Nanobody changes against a Pseudomonas HEAT repeat protein

The target, a HEAT repeat domain-containing protein from an unclassified Pseudomonas, or possibly one domain of it: MIEEKGYIAMLIGVLKDGRTAEERAAAARGLGFIGGEEAVVALSSTLAEGRTSEERGAAAESLGRALANSR

The starting binder, a 126-residue nanobody, numbered sequentially rather than by an antibody scheme: QVQLQESGGGLVQAGGSLRLSCAASGGISSISLMAWFRQAPGKAREFAAGIYFKGDSTDYEDSVKGRFTISRDNAKNTMYLQMNSLKPEDTAVYYCAAIPKSESIYYNLEKRASYWGKGTQVTVSS

Predicted complex (target, then binder):
């Protein structure tokens, strides 16, 4: 049975290894809706070191959302 | 060892086009991804476009998306960057880079590229 932790891990995989900026940005936005410690860590890494402005922008917006949801 | 040589740079007026080439030689079978980086005067070098050897997936920096097209000719071991609708802010030295299969492709590719060309100047006048 797949639990929420497994889905979070799949989204983090796409965020890191997605081949297009669009895929990586979409994964960032998905993680923003879920929130939680693992999402916050992954989004902050992408904001700091993402290769394109699209995924960095998505990570910034989603990090704020994830932190709000984790309170 | 992989050797990369850029060509096709030059001076062009805003709105114009250029096509850059990067000829690759040597151990090309060890490469998973090739990319173009650019360094504008006084700025850090930044990712512009990349192409994966498997599946020909492409990736673009937002500022060039829709204007630049990266492609490969496997028979010639050459990567291309077609640059259309050029703007003065596109003025930079453009570098070809290759990332080996043994490297991670996560995040900042500049730190992971093992092979670099010498660069070719692109100057866009207003």
């Amino acid at each position: 049975m797949i639990e929420e932790k497994g889905y979070i891990a799949m989204l983090i995989g796409v965020l890191k290894d997605g081949r297009t900026a669009e895929e990586r940005a979409a994964a960032a936005r998905g993680l923003g809706f879920i929130g939680g410690e693992e999402a916050v860590v992954a989004l902050s890494s992408t904001l700091a070191e993402g290769r394109t402005s699209e995924e960095r922008g998505a990570a910034a917006e989603s990090l704020g959302r994830a932190l709000a949801n984790s309170r | 060892q992989v050797q990369l040589q850029e060509s096709g740079g030059g001076l062009v007026q805003a709105g114009g086009s250029l096509r850059l080439s990067c000829a690759a030689s040597g151990g090309i079978s060890s490469i998973s991804l090739m990319a173009w980086f650019r360094q504008a005067p006084g700025k850090a070098r930044e990712f512009a476009a990349g192409i994966y050897f498997k599946g020909d997936s492409t990736d673009y920096e937002d500022s060039v998306k829709g204007r630049f097209t990266i492609s490969r000719d496997n028979a010639k071991n050459t990567m291309y960057l077609q640059m259309n609708s050029l703007k003065p802010e596109d003025t930079a030295v453009y570098y070809c880079a290759a990332i080996p299969k043994s490297e991670s492709i996560y995040y900042n590719l500049e730190k992971r590229a093992s092979y670099w060309g010498k660069g070719t100047q692109v100057t866009v006048s207003s």

The site comprised two target loops, G18 to T20 and G50 to T52, and adjoining helical residues such as K16, D17, R24 and E49. The binder's CDR2 faced the first loop, its CDR3 lay along target K16, D17 and E49, and its framework met target R51 to E54. All structures and outcomes here were computed, and none was confirmed by experiment.

The first candidate carried S57N and T58P in CDR2, and its predicted association with the target was less favorable than that of the starting design. Binder S57 had grazed target R19, and T58 had grazed R19 and T20. The variant could not be placed reliably on the target. Proline may have strained the backbone, but the two effects could not be separated.

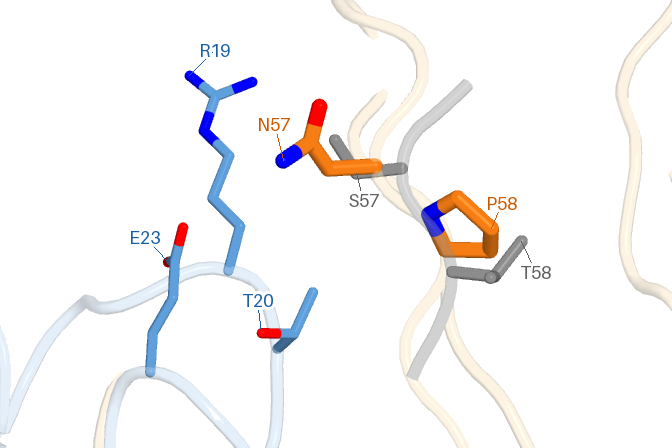
S57N and T58P near target R19, T20 and E23, with old side chains gray, new ones orange and target residues blue. In every panel, a dashed line is a polar contact in that particular model; the text goes by what most predictions agree on, which may be fewer bonds.

Under the D59Q and Y107L variant, interaction was predicted to be disfavored. In CDR2, D59 had formed salt bridges with target R24 and R51, packed against T20 and hydrogen-bonded to the A21 backbone. In CDR3, Y107 had lain against target K16, S45, T46 and E49. No dependable binding position emerged, and losing either the charge or the broad ring could have been responsible.

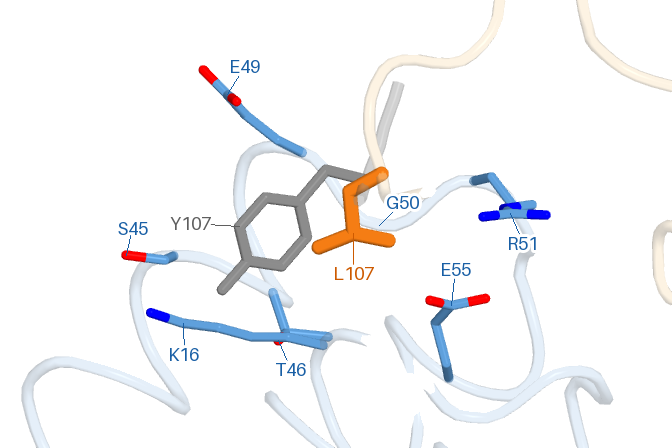
Y107L, laid onto the earlier pose, near target K16, S45, T46, E49 and R51.

With T58S and Y106F, predicted binding weakened. Binder T58 had made only slight contact, while Y106 in CDR3 had rested on target K16 and D17. The changes removed just a methyl and a hydroxyl, yet the binder's placement became uncertain, which the earlier contacts did not explain.

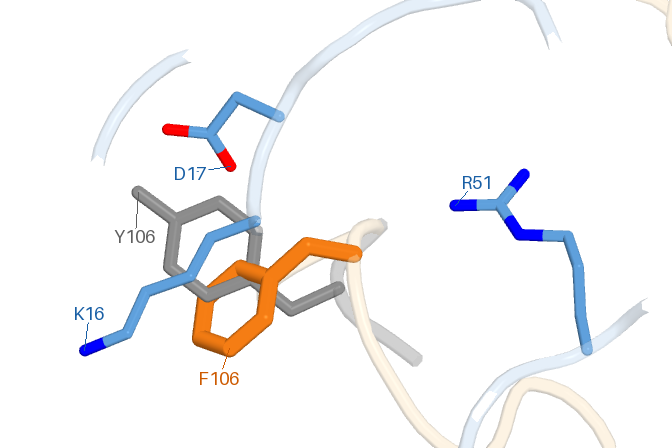
Y106F near target K16, D17 and R51.

D59P was a predicted step back from the best design so far. The resulting complex was too uncertain to read. Proline could not replace the binder aspartate's salt bridges to target R24 and R51, and it may also have distorted the backbone.

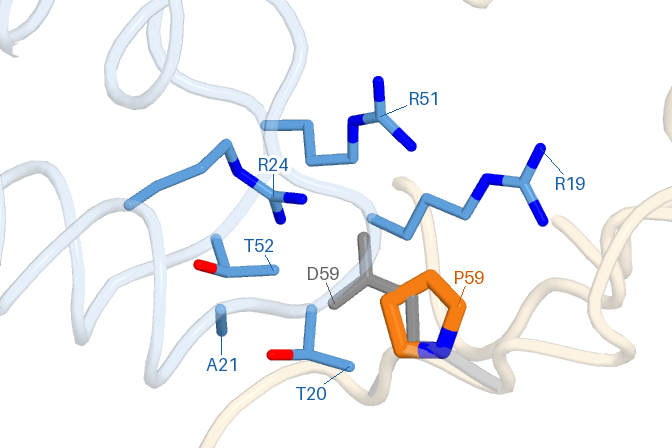
D59P, laid onto the earlier pose, near target T20, A21, R24 and R51.

I105Y and L109Q together lowered predicted affinity. Both CDR3 residues had engaged target R51, I105 through a backbone hydrogen bond and L109 through packing. The variant had no trustworthy orientation, and neither change could be singled out.

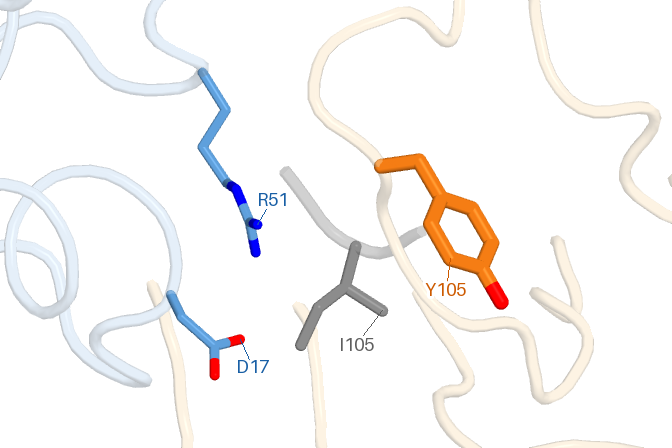
I105Y, laid onto the earlier pose, near target D17 and R51.

For the binder carrying L109Q alone, predicted association was disfavored. Its placement was again unclear. Leucine probably gave the long side chain of target R51 a nonpolar surface to rest on, which a polar amide supplied poorly.

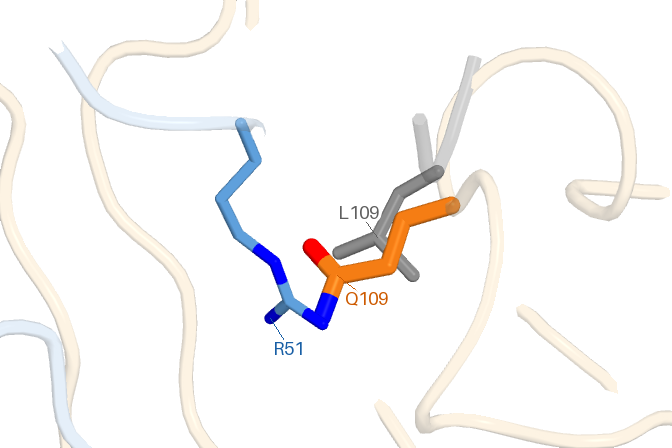
L109Q, laid onto the earlier pose, near target R51.

Under T58I, interaction was expected to be less favorable. The binder's threonine had only brushed target R19 and T20, so its contacts did not explain why the variant lacked a reliable fit. The starting design remained the best so far.

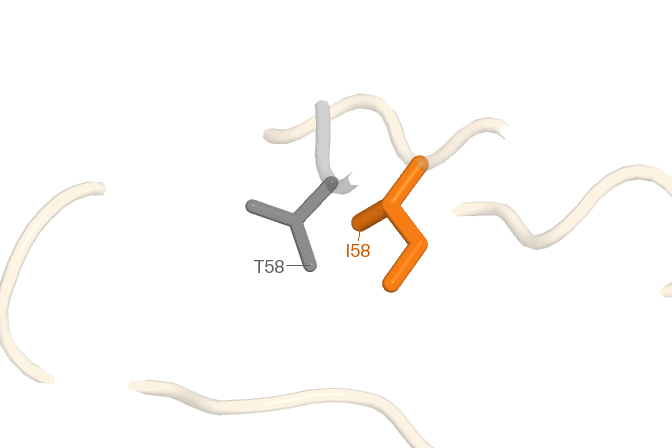
T58I, with no target residue close enough to be drawn.

With S57D and Y106N, predicted binding improved. Where serine had grazed target R19, binder D57 packed against it and formed a salt bridge, and binder D59 also came to rest on R19. N106 only skimmed target K16 and D17, and the backbone hydrogen bond from binder I105 to target R51 was lost. The new charge pair was a plausible source of the gain, though this candidate alone could not show it. Both changes were carried forward.

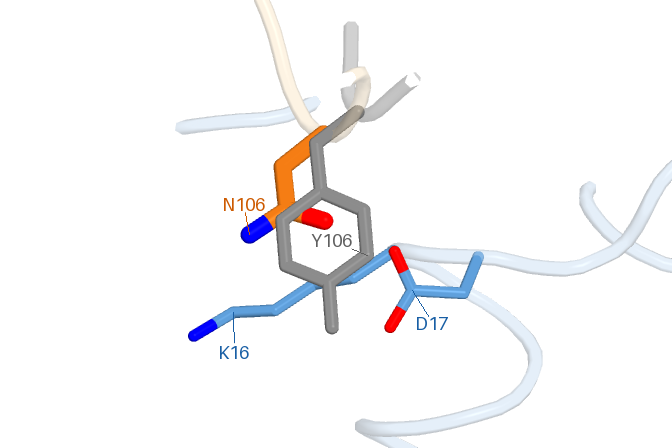
Y106N near target K16 and D17.

The reversion N106Y was predicted to be about level with the best design so far. Tyrosine again packed against target K16 and D17, and binder I105 and Y107 made backbone hydrogen bonds to target R51, with no net benefit. Since this candidate differed from the start only by S57D, it pointed to the aspartate as the source of the previous gain. N106 stayed.

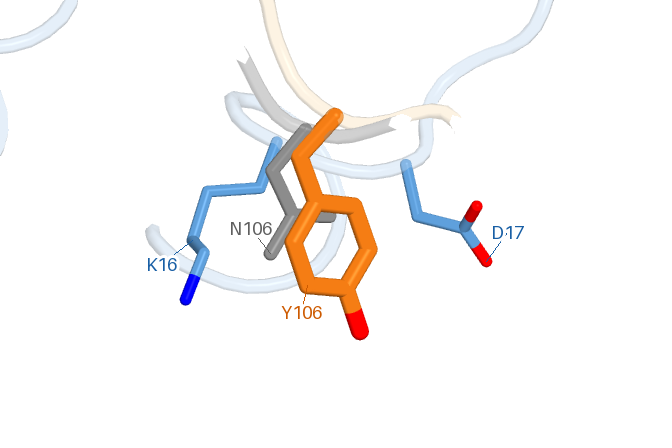
N106Y near target K16 and D17.

K54E in CDR2 raised predicted affinity. The binder residue kept its backbone hydrogen bond to target R19, and binder I105 regained its own to target R51. No new salt bridge appeared, so the likely benefit was a broader electrostatic one, with a negative charge replacing a positive one near the arginine. The change was kept.

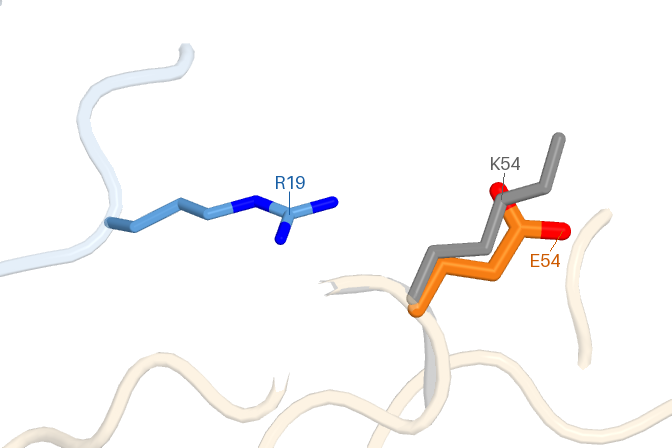
K54E near target R19.

For the binder carrying N108W in CDR3, predicted association fell below that of the best design so far. Both asparagine and tryptophan packed against target E49 and shared a backbone hydrogen bond with it. The larger ring gained nothing, and the contacts did not account for the decline.

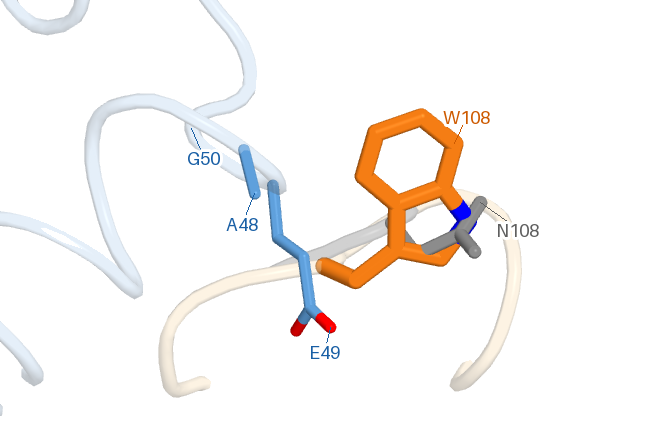
N108W near target A48, E49 and G50.

Under I105P, interaction was predicted to be favored. Binder I105 had made a backbone hydrogen bond to target R51, whereas P105 packed against target K16 and D17. Binder N106 eased away from K16, and binder Y107 left target T46 and reached L15. In the framework, D62 gained a hydrogen bond to target S53 and packing against target E54. Proline may have held CDR3 in a shape that seated the whole binder better. It was carried forward.

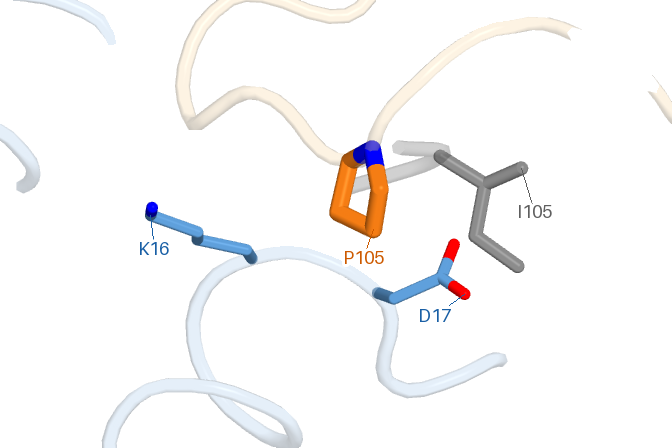
I105P near target K16 and D17, with the old binder laid onto the new pose.

With S102T and N106Y, predicted binding weakened sharply. CDR3 position 102 had no lasting target contact before or after. Binder N106 had lightly touched target K16 and E49, while Y106 packed against D17. Binder P105 lost its hold on K16 and D17 and made a backbone hydrogen bond to target R51, and binder D62 lost its bond to target S53. The tyrosine may have displaced the proline, though the changes were not separated here.

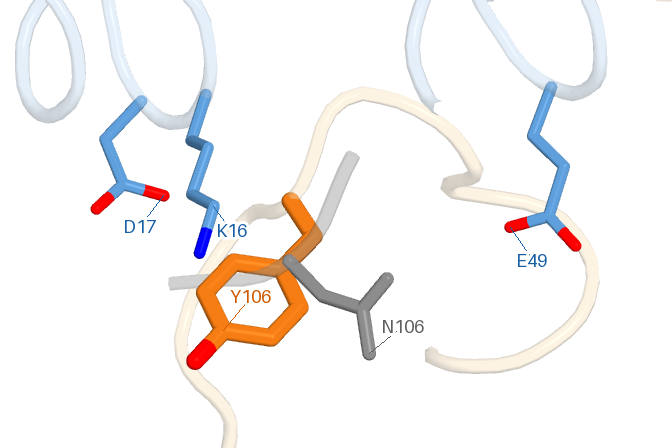
N106Y near target K16, D17 and E49.

Y52A in CDR2 was a predicted regression. The binder's tyrosine had packed against target R19 and hydrogen-bonded to R51, linking the two target loops, while alanine only grazed R19. A salt bridge from binder K111 to target E49 also disappeared. New packing of binder D57 against target T20 evidently did not compensate.

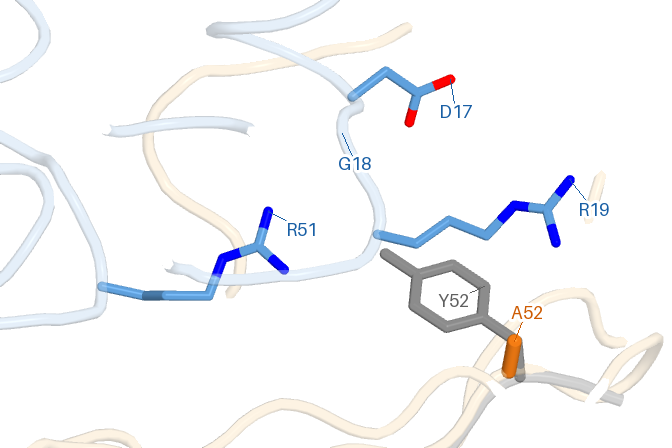
Y52A near target D17, G18, R19 and R51.

F53L with N106Y lowered predicted affinity by a large margin. Binder position 53, in CDR2, made no consistent target contact with either side chain. Y106 packed against target K16, while binder P105 again left K16 and D17 and binder Y107 left L15. Any contribution from F53L was presumably indirect, perhaps through the shape of CDR2.

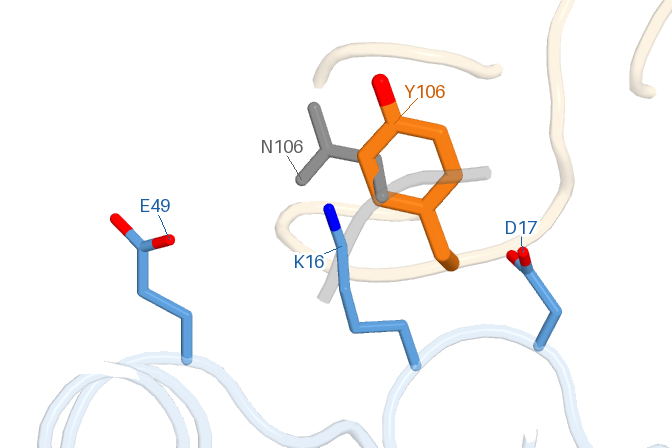
N106Y near target K16, D17 and E49.

For the binder carrying N106Y alone, predicted association was disfavored. Y106 took over target K16 and D17 from binder P105, which bonded through its backbone to target R51, and binder D62 lost its bond to target S53. The same change had been neutral beside I105, suggesting that tyrosine and proline competed for one patch. The decline was smaller than in the two paired candidates, so S102T and F53L probably added costs of their own in this setting.

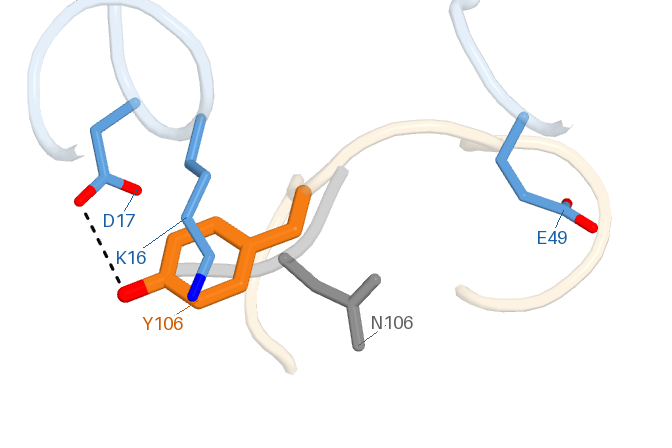
N106Y near target K16, D17 and E49.

Under N106W, interaction was also predicted to suffer. Tryptophan packed against target K16 and D17 and hydrogen-bonded to D17, more contact than asparagine had made. However, binder P105 lost that patch and binder Y107 lost target L15, consistent with a large ring crowding out the proline.

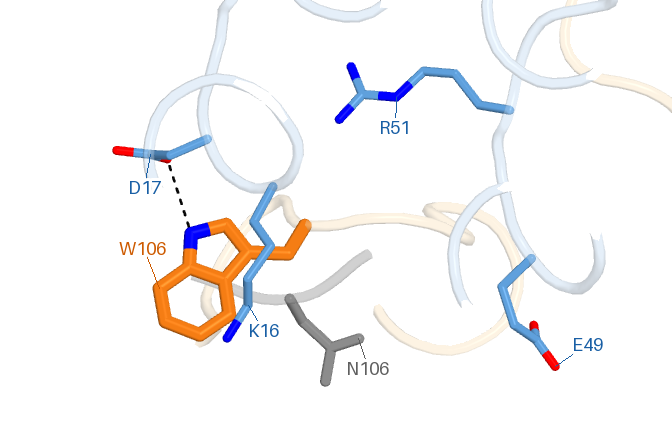
N106W near target K16, D17, E49 and R51.

The best design overall carried K54E, S57D, I105P and Y106N. It was predicted to bind far better than the start, with moderate confidence in the modelled interface.

Its sequence: QVQLQESGGGLVQAGGSLRLSCAASGGISSISLMAWFRQAPGKAREFAAGIYFEGDDTDYEDSVKGRFTISRDNAKNTMYLQMNSLKPEDTAVYYCAAIPKSESPNYNLEKRASYWGKGTQVTVSS

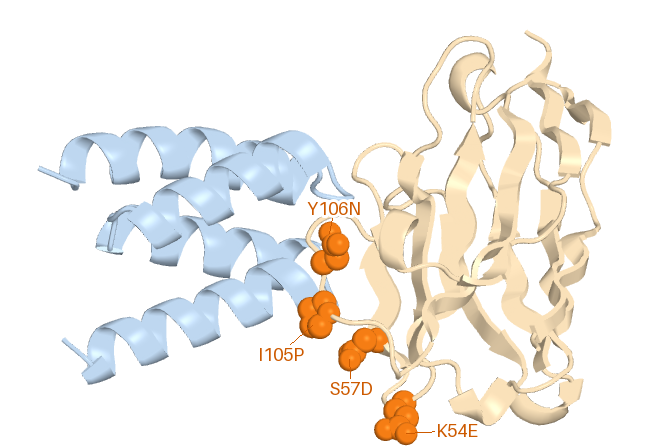
The final complex, with the target pale blue, the binder pale orange and side chains that differ from the start shown as orange spheres.

The predictions favored an acidic CDR2 facing the target's arginines: binder D57 paired with R19, binder E54 nearby, and binder D59 bridging R24 and R51. They also favored a tyrosine at binder position 52, spanning target R19 and R51, and a nonpolar leucine at 109 against R51. In CDR3, the preferred arrangement was P105 on target K16 and D17, with a small N106 beside it. Binder Y107 covered target L15, K16, A42 and S45, although it was never changed alone. Framework F47, E61, D62 and K65 met target R51 to E54, and CDR3 K111 and R112 paired with target E49 and D17, all untested by changes.

The predictions argued against a bulky aromatic at binder position 106 once P105 was present, and against tryptophan at 108, glutamine at 109, proline at 59 or alanine at 52. They also suggested caution at positions 53, 58 and 102, where every candidate with a change fared worse despite little or no direct target contact.